# Shaping a minibinder against an N-acetyltransferase

The target is [ribosomal protein bS18]-alanine N-acetyltransferase from Mycoplasmatota.

Target sequence: MKPIIRFMSVDDIPKIVAEDRRILGQTLGEKTLRTELADNPFTEYYVLEDKVTKAFYGHVSVWIDTPLAQIINIYIVPEQQRAGLGTFLIEFVLTLLKSRGCNTLTLEVRPTNAAAIAFYQKFGFTKMTVRKQYYEDGEDADLMLLNF

Starting binder: MSEEEKEFERVKKQIIELLGDDVEWAKDVLKSEKVNLQSAQVVLSILLRYKIYPEHRKYSQSQI

Here is the predicted structure of the unmutated complex.
Amino acid sequence: MKPIIRFMSVDDIPKIVAEDRRILGQTLGEKTLRTELADNPFTEYYVLEDKVTKAFYGHVSVWIDTPLAQIINIYIVPEQQRAGLGTFLIEFVLTLLKSRGCNTLTLEVRPTNAAAIAFYQKFGFTKMTVRKQYYEDGEDADLMLLNF
Amino acid sequence: MSEEEKEFERVKKQIIELLGDDVEWAKDVLKSEKVNLQSAQVVLSILLRYKIYPEHRKYSQSQI
Repeated sequence: MKPIIRFMSVDDIPKIVAEDRRILGQTLGEKTLRTELADNPFTEYYVLEDKVTKAFYGHVSVWIDTPLAQIINIYIVPEQQRAGLGTFLIEFVLTLLKSRGCNTLTLEVRPTNAAAIAFYQKFGFTKMTVRKQYYEDGEDADLMLLNF
Repeated sequence: MSEEEKEFERVKKQIIELLGDDVEWAKDVLKSEKVNLQSAQVVLSILLRYKIYPEHRKYSQSQI
């Protein structure tokens, strides 16, 4: 396994949409993602893949509003979780955001996802508020915040 | 009034101007005893993102 992070391209969109639906139960969709990659200067989209095999491991997208930033989506595919890829991806994001003059990062997480919450708490994320009925299935989201 | 206090009041005013879309969680943050410039700036940044890119509502998700 040789993980690498690169910019998402239009060629990635069909895979991203399929994996978003499988893993998250929702997606921005092909049309919106095409528009985002072409016309959204505030959001950066990245793919995590194997450098050699090109196997898809996950992706992250960030909205950058210096000195603040927001994760829009982040996941590791279930088949590759618990292999340190989450740490690799978050550390990439923090390095990127520091280079952009950011000092604050937020994300949303399902309160029932205890593993993800524990993971984010290790980085120093804390719960800021609850966003009621945030997800399409009616589950609340914890809005978590990191100062760095 | 300090510069931070001036900025905090400005940010709260901008949030109130955006609340025409009825965002209950933002109202809860503004009413909290823990509200400060940072939490207000986070709320404003999220609301501005939704105003510019409405498709981003309810699509932010983390699964790691």

All structures here are computer models, and all effects on binding are predicted from them rather than measured.

## Helix 3 and the C-terminal tail

The binder bearing Q41→I/R49→F is predicted to engage the target less tightly than the starting sequence does. In helix 3, position 41 only grazes target L68 either way. F49 still lies against target W63 and Q70 and adds I72, but a phenyl ring cannot replace arginine's hydrogen bond to Q70, which may explain the loss.

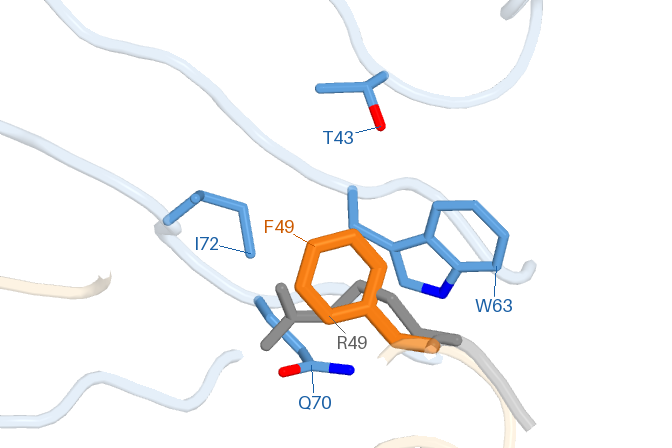
R49→F beside target W63, Q70 and I72, with the old side chain gray, the new one orange and target residues blue. Each close-up shows one of several predicted models, with close polar atoms joined by dashes; some don't hold up in repeat predictions, and the text doesn't count them.

The candidate V42→L/Y59→H/Q61→R is flagged as probably looser than the parent sequence, the best design so far. L42 touches more of the target's strands, while in the tail H59 hydrogen-bonds to the target T27 backbone. R61 trades glutamine's bond to the target L24 backbone for one to Q26. Extra contacts do not guarantee improvement.

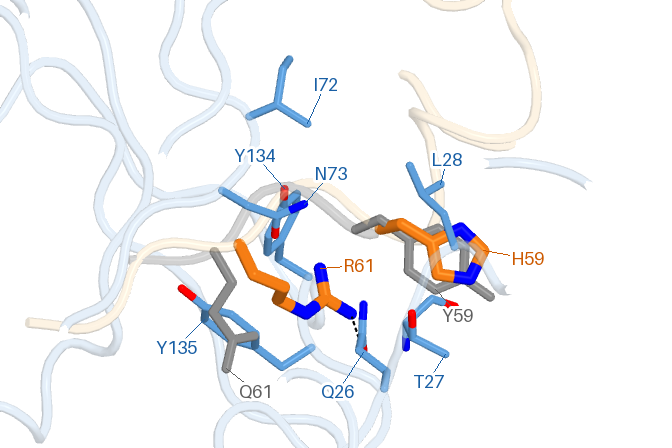
Q61→R and Y59→H near target Q26, T27, L28 and Y135.

Q41→V/Y59→N/S60→M appears detrimental to predicted binding. N59 gives up tyrosine's packing against target T27 and L28. M60 reaches target L28 and N73 but lacks serine's side-chain bond to Y134, and binder Q61 loses a backbone bond to target I72. The tail may be seated less well.

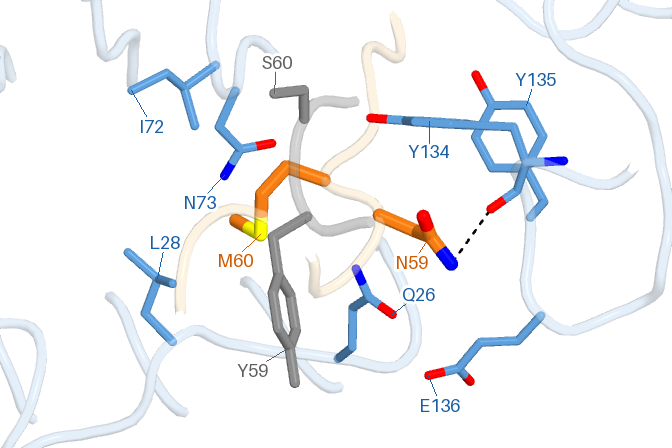
S60→M and Y59→N among target Q26, L28, N73 and Y134.

With S39→K/S60→A/S62→A, the modelled interaction is reinforced, and this becomes the parent sequence. K39 rests on target M128, as serine did. The alanines give up hydroxyl bonds to target Y134 and Y120 but keep their backbone bonds. A60 adds contact with target E108 and a backbone bond to Y135, while A62 reaches target L107. Small nonpolar side chains may let the tail settle closely, though the three mutations are not tested separately.

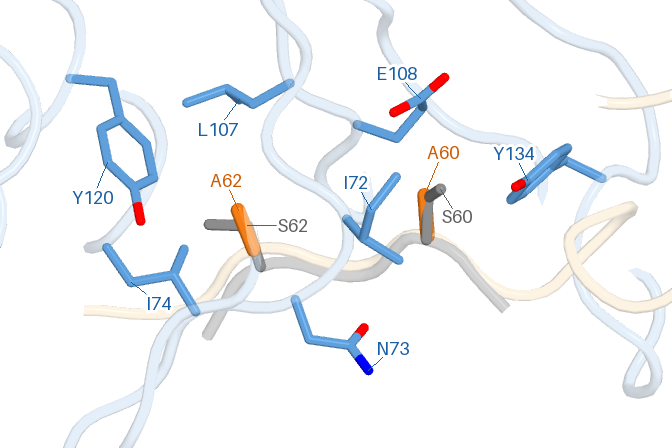
S60→A and S62→A beside target L107, E108, Y120 and Y134.

The binder bearing Y50→R/Y59→F/A62→I is expected to hold the target far less tightly than the parent sequence does. R50 replaces a hydrogen bond to target R131 with a probably repulsive positive charge. In the current parent sequence, Y59 hydrogen-bonds to target D20 and N73; phenylalanine, lacking the hydroxyl, does not. I62 loses the backbone pairing with target E108 and meets I23 and L24 instead, suggesting a displaced tail.

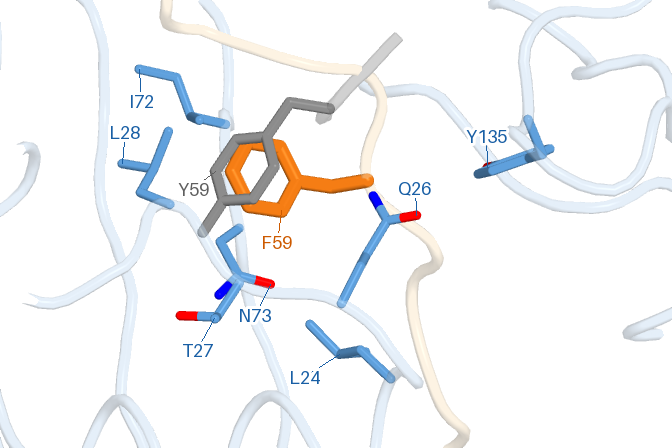
Y59→F near target L28, I72 and N73.

Q38→T/Y59→N is flagged as probably indistinguishable from the parent sequence and is not kept. The shorter T38 loses hydrogen bonds to target T104 and N147. N59 loses the bond to target D20, but bonds to the T27 backbone and still touches L28. The contacts do not explain why these losses cost so little.

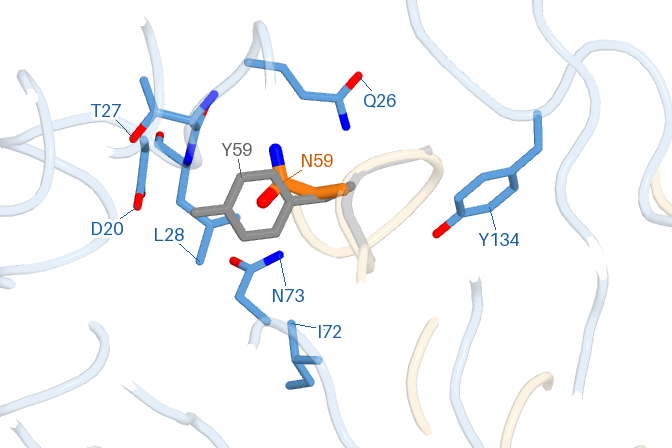
Y59→N near target D20, T27, L28 and N73.

I46→T/K58→R appears inconsequential for computed binding, so the parent sequence stands. T46 exchanges packing against target Q70 and L143 for a hydrogen bond to Q70. R58 keeps lysine's charge and its contact with target Y134, trading earlier backbone bonds for a bond to the target Y135 backbone. These exchanges may roughly cancel.

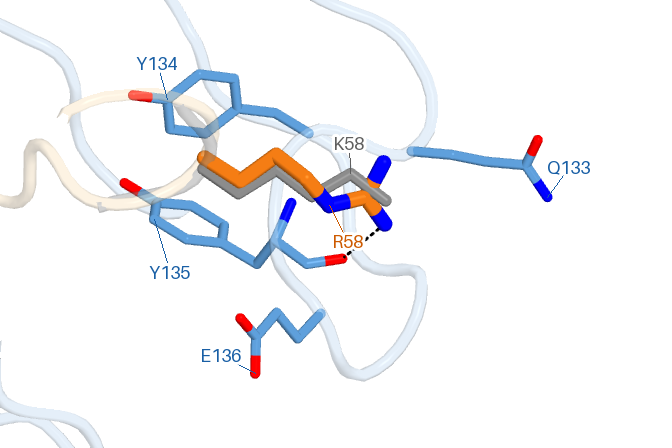
K58→R alongside target Q133, Y134, Y135 and E136.

## The helices and the two ends of the tail

With S2→T/W25→F/Q63→S, the predicted interaction is strengthened, and all three mutations are carried forward. Position 2 makes no lasting target contact. In helix 2, the smaller F25 ring stays against target R131 and touches L143 in place of T129. S63 leaves target I23 and L24 and hydrogen-bonds to N113, while retaining its backbone pairing with I74. Either interface change could account for the gain.

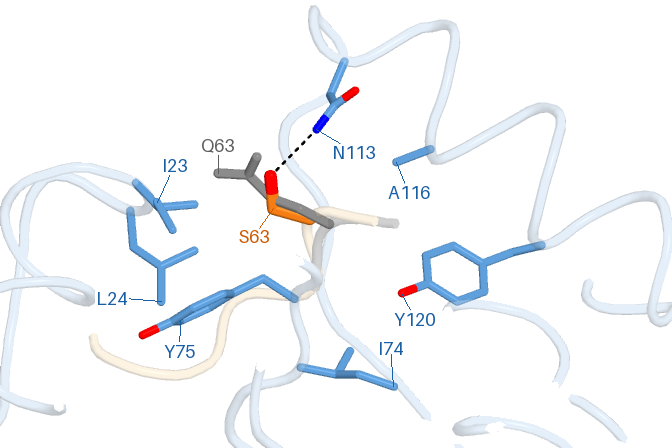
Q63→S among target I23, L24, I74 and N113.

The binder bearing R57→K/A60→Y is predicted to engage less tightly than the parent sequence does. Position 57 loses only a glancing contact with target Y134. Y60 leans on that same residue but forfeits alanine's backbone bonds and its packing against target I72 and E108. The ring is plausibly too bulky for this site.

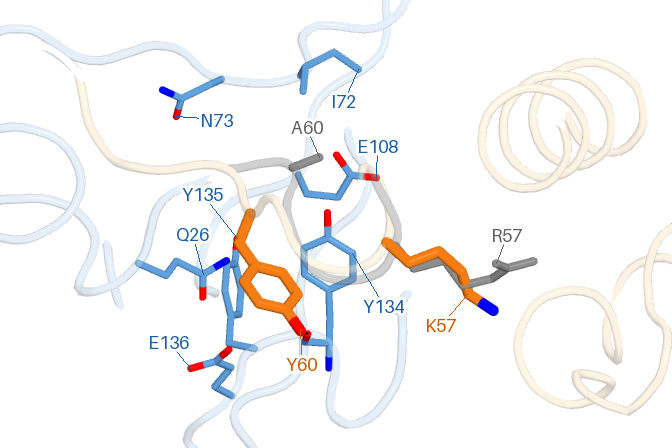
A60→Y and R57→K near target I72, E108, Y134 and Y135.

Q41→V/R49→I/Y53→Q is flagged as probably far looser than the parent sequence. The model cannot place this candidate reliably, so its contacts are unknown. In the parent sequence, R49 and Y53 both lie against target W63, with R49 hydrogen-bonding to target Q70 and Y53 to target D39 and N40. Replacing both may remove an anchor where helix 3 meets the tail.

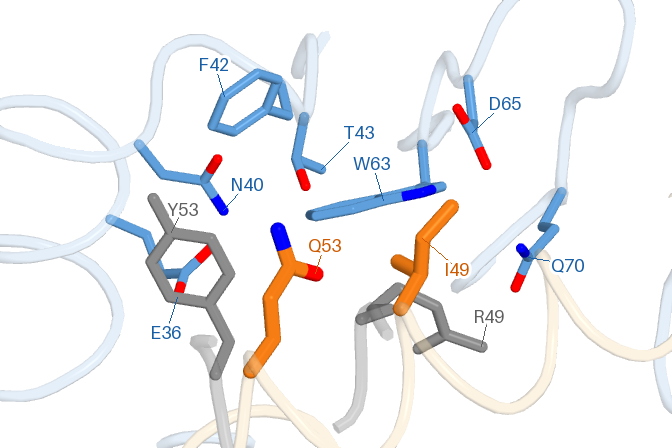
Y53→Q and R49→I, laid onto the parent sequence's pose, near target N40, W63 and Q70.

L48→R/I64→M appears beneficial to predicted binding and gives the new parent sequence. L48 has no stable partner, whereas R48 forms a salt bridge with target D65. At the tail's tip, flexible M64 keeps isoleucine's contacts with target I74, G86, F119 and Y120, exchanges Y75 for I76 and A116, and adds a backbone bond to Q81. Charge pairing and fuller hydrophobic packing may both contribute.

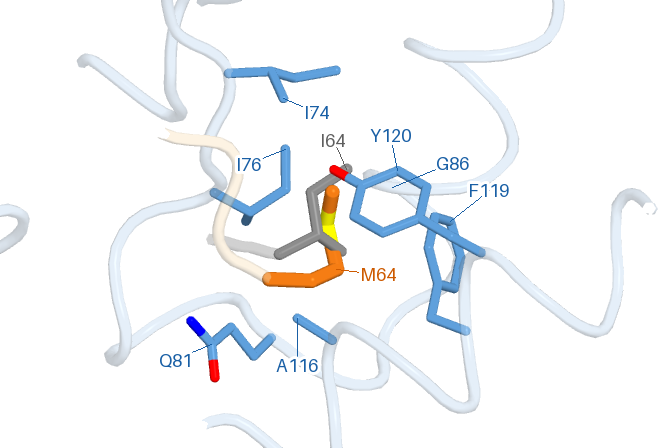
I64→M among target I74, I76, A116, F119 and Y120.

## The middle of the tail and its neighbours

With R57→K/Q61→G, the modelled interaction is severely undermined. Position 57 again has little to lose. Q61, however, packs against target L24, R110 and Y135, hydrogen-bonds to the first two, and makes backbone bonds to I72, N73 and I74. Glycine only brushes the surface, probably because it removes the side chain and makes the backbone more flexible.

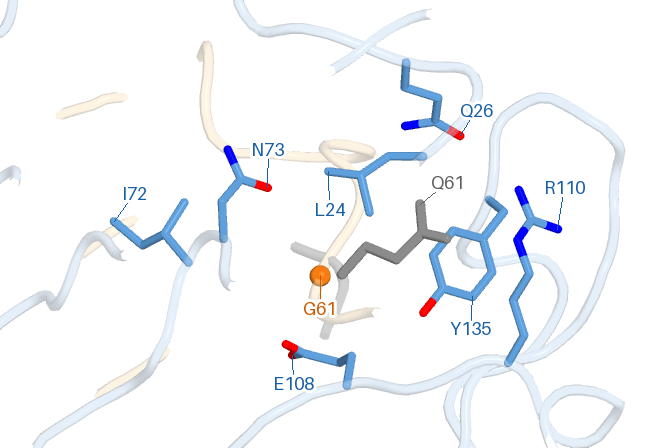
Q61→G near target L24, I72, R110 and Y135.

The binder bearing Q41→I/Y59→L is expected to engage far less tightly than the parent sequence does. I41 now packs against target L68, but L59 loses tyrosine's side-chain bonds to target D20 and N73 and packs only against L28. Binder S63 and M64 also lose contacts. Since asparagine is tolerated at position 59 in one candidate, polarity may matter here as well as size.

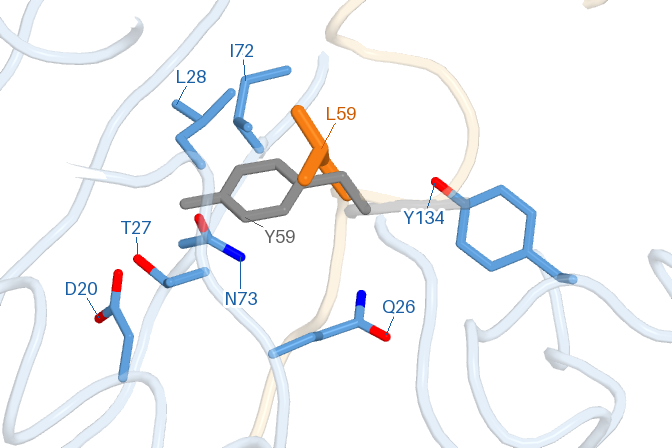
Y59→L beside target D20, L28 and N73.

F25→Y/E55→W is flagged as probably much looser than the parent sequence. Y25 keeps target R131 but loses L143. W55 retains target T32 and adds L28 and E36, while binder I52 and Y53 lose contacts with target W63 and D39, respectively. The large indole may disturb its neighbours, though the contacts do not clearly explain so large a drop.

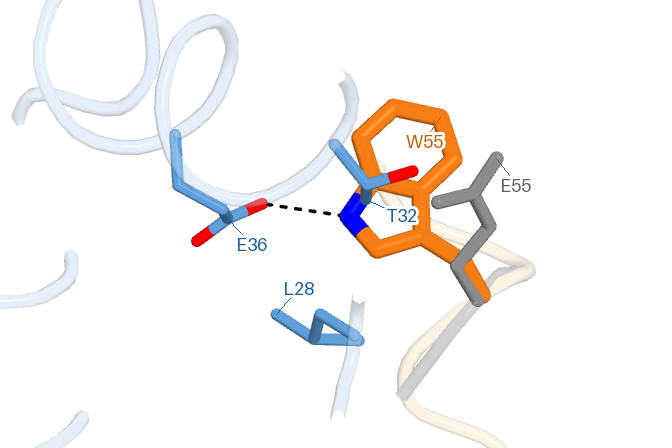
E55→W against target L28, T32 and E36.

R49→F/Y50→D/A60→Y appears strongly detrimental to computed binding. F49 keeps target W63 but loses I72 and the bond to Q70. D50 replaces tyrosine's packing and hydrogen bond at target R131 with a salt bridge. This time Y60 preserves alanine's contacts and adds packing against target Q70 and Y134. These gains do not rescue the candidate, and no single mutation can be blamed.

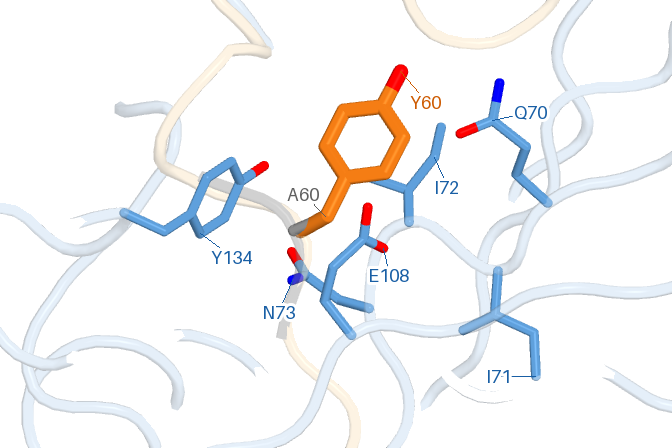
A60→Y among target Q70, I72, E108 and Y134.

With N36→D/A60→I/Q61→G, the predicted interaction is greatly weakened. Binder position 36, in a loop, has no steady partner before or after. I60 still touches target I72 and E108 but loses the backbone bonds to Y134 and Y135, and G61 keeps only its backbone pairing with target I74. Both candidates containing G61 fare very poorly, suggesting that the glutamine matters.

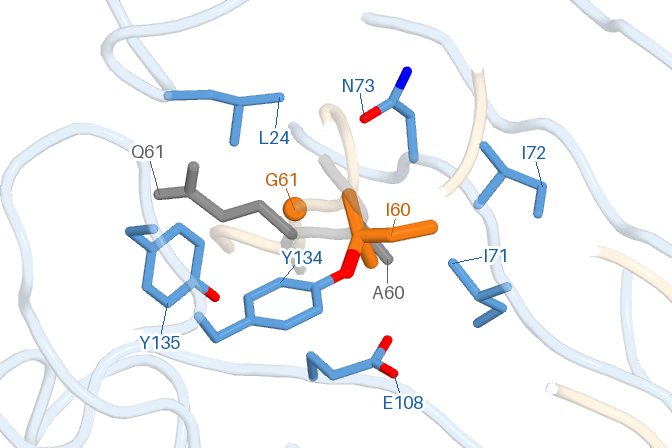
A60→I and Q61→G near target L24, I72, E108 and Y135.

## The whole interface

The best design carries S2→T/W25→F/S39→K/L48→R/S60→A/S62→A/Q63→S/I64→M. It is predicted to bind far better than the start, with a confidently modelled interface.

Final binder: MTEEEKEFERVKKQIIELLGDDVEFAKDVLKSEKVNLQKAQVVLSILRRYKIYPEHRKYAQASM

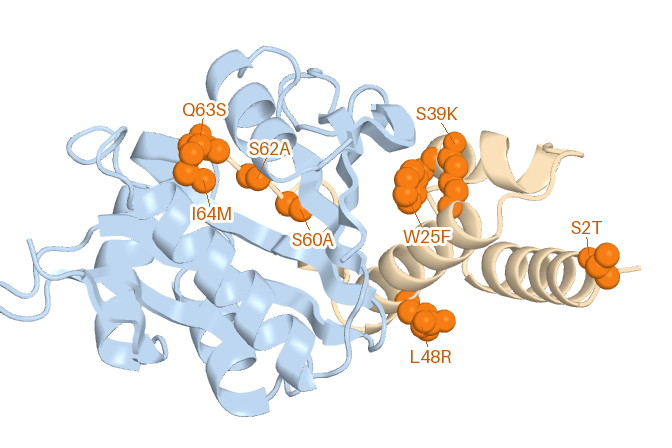
The final complex, with the target pale blue, the binder pale orange and side chains that differ from the start as orange spheres.

The predictions favor a tail whose backbone pairs with target I72, I74 and E108. Because the mutations come in groups, side-chain preferences are inferences: hydrogen-bonding tyrosine at binder position 59, small alanines at 60 and 62, glutamine at 61, serine at 63 and hydrophobic methionine at 64.

On and beside the helices, they favor F25 and Y50 against target R131, R48 opposite target D65, and R49 and Y53 combining hydrogen bonds with packing against target W63.

They disfavor bulk at binder positions 60 and 62, glycine at 61, purely hydrophobic side chains at 49 or 59, charge at 50 and possibly tryptophan at 55. Overall, they favor preserving the tail's backbone hydrogen bonds over simply adding contacts.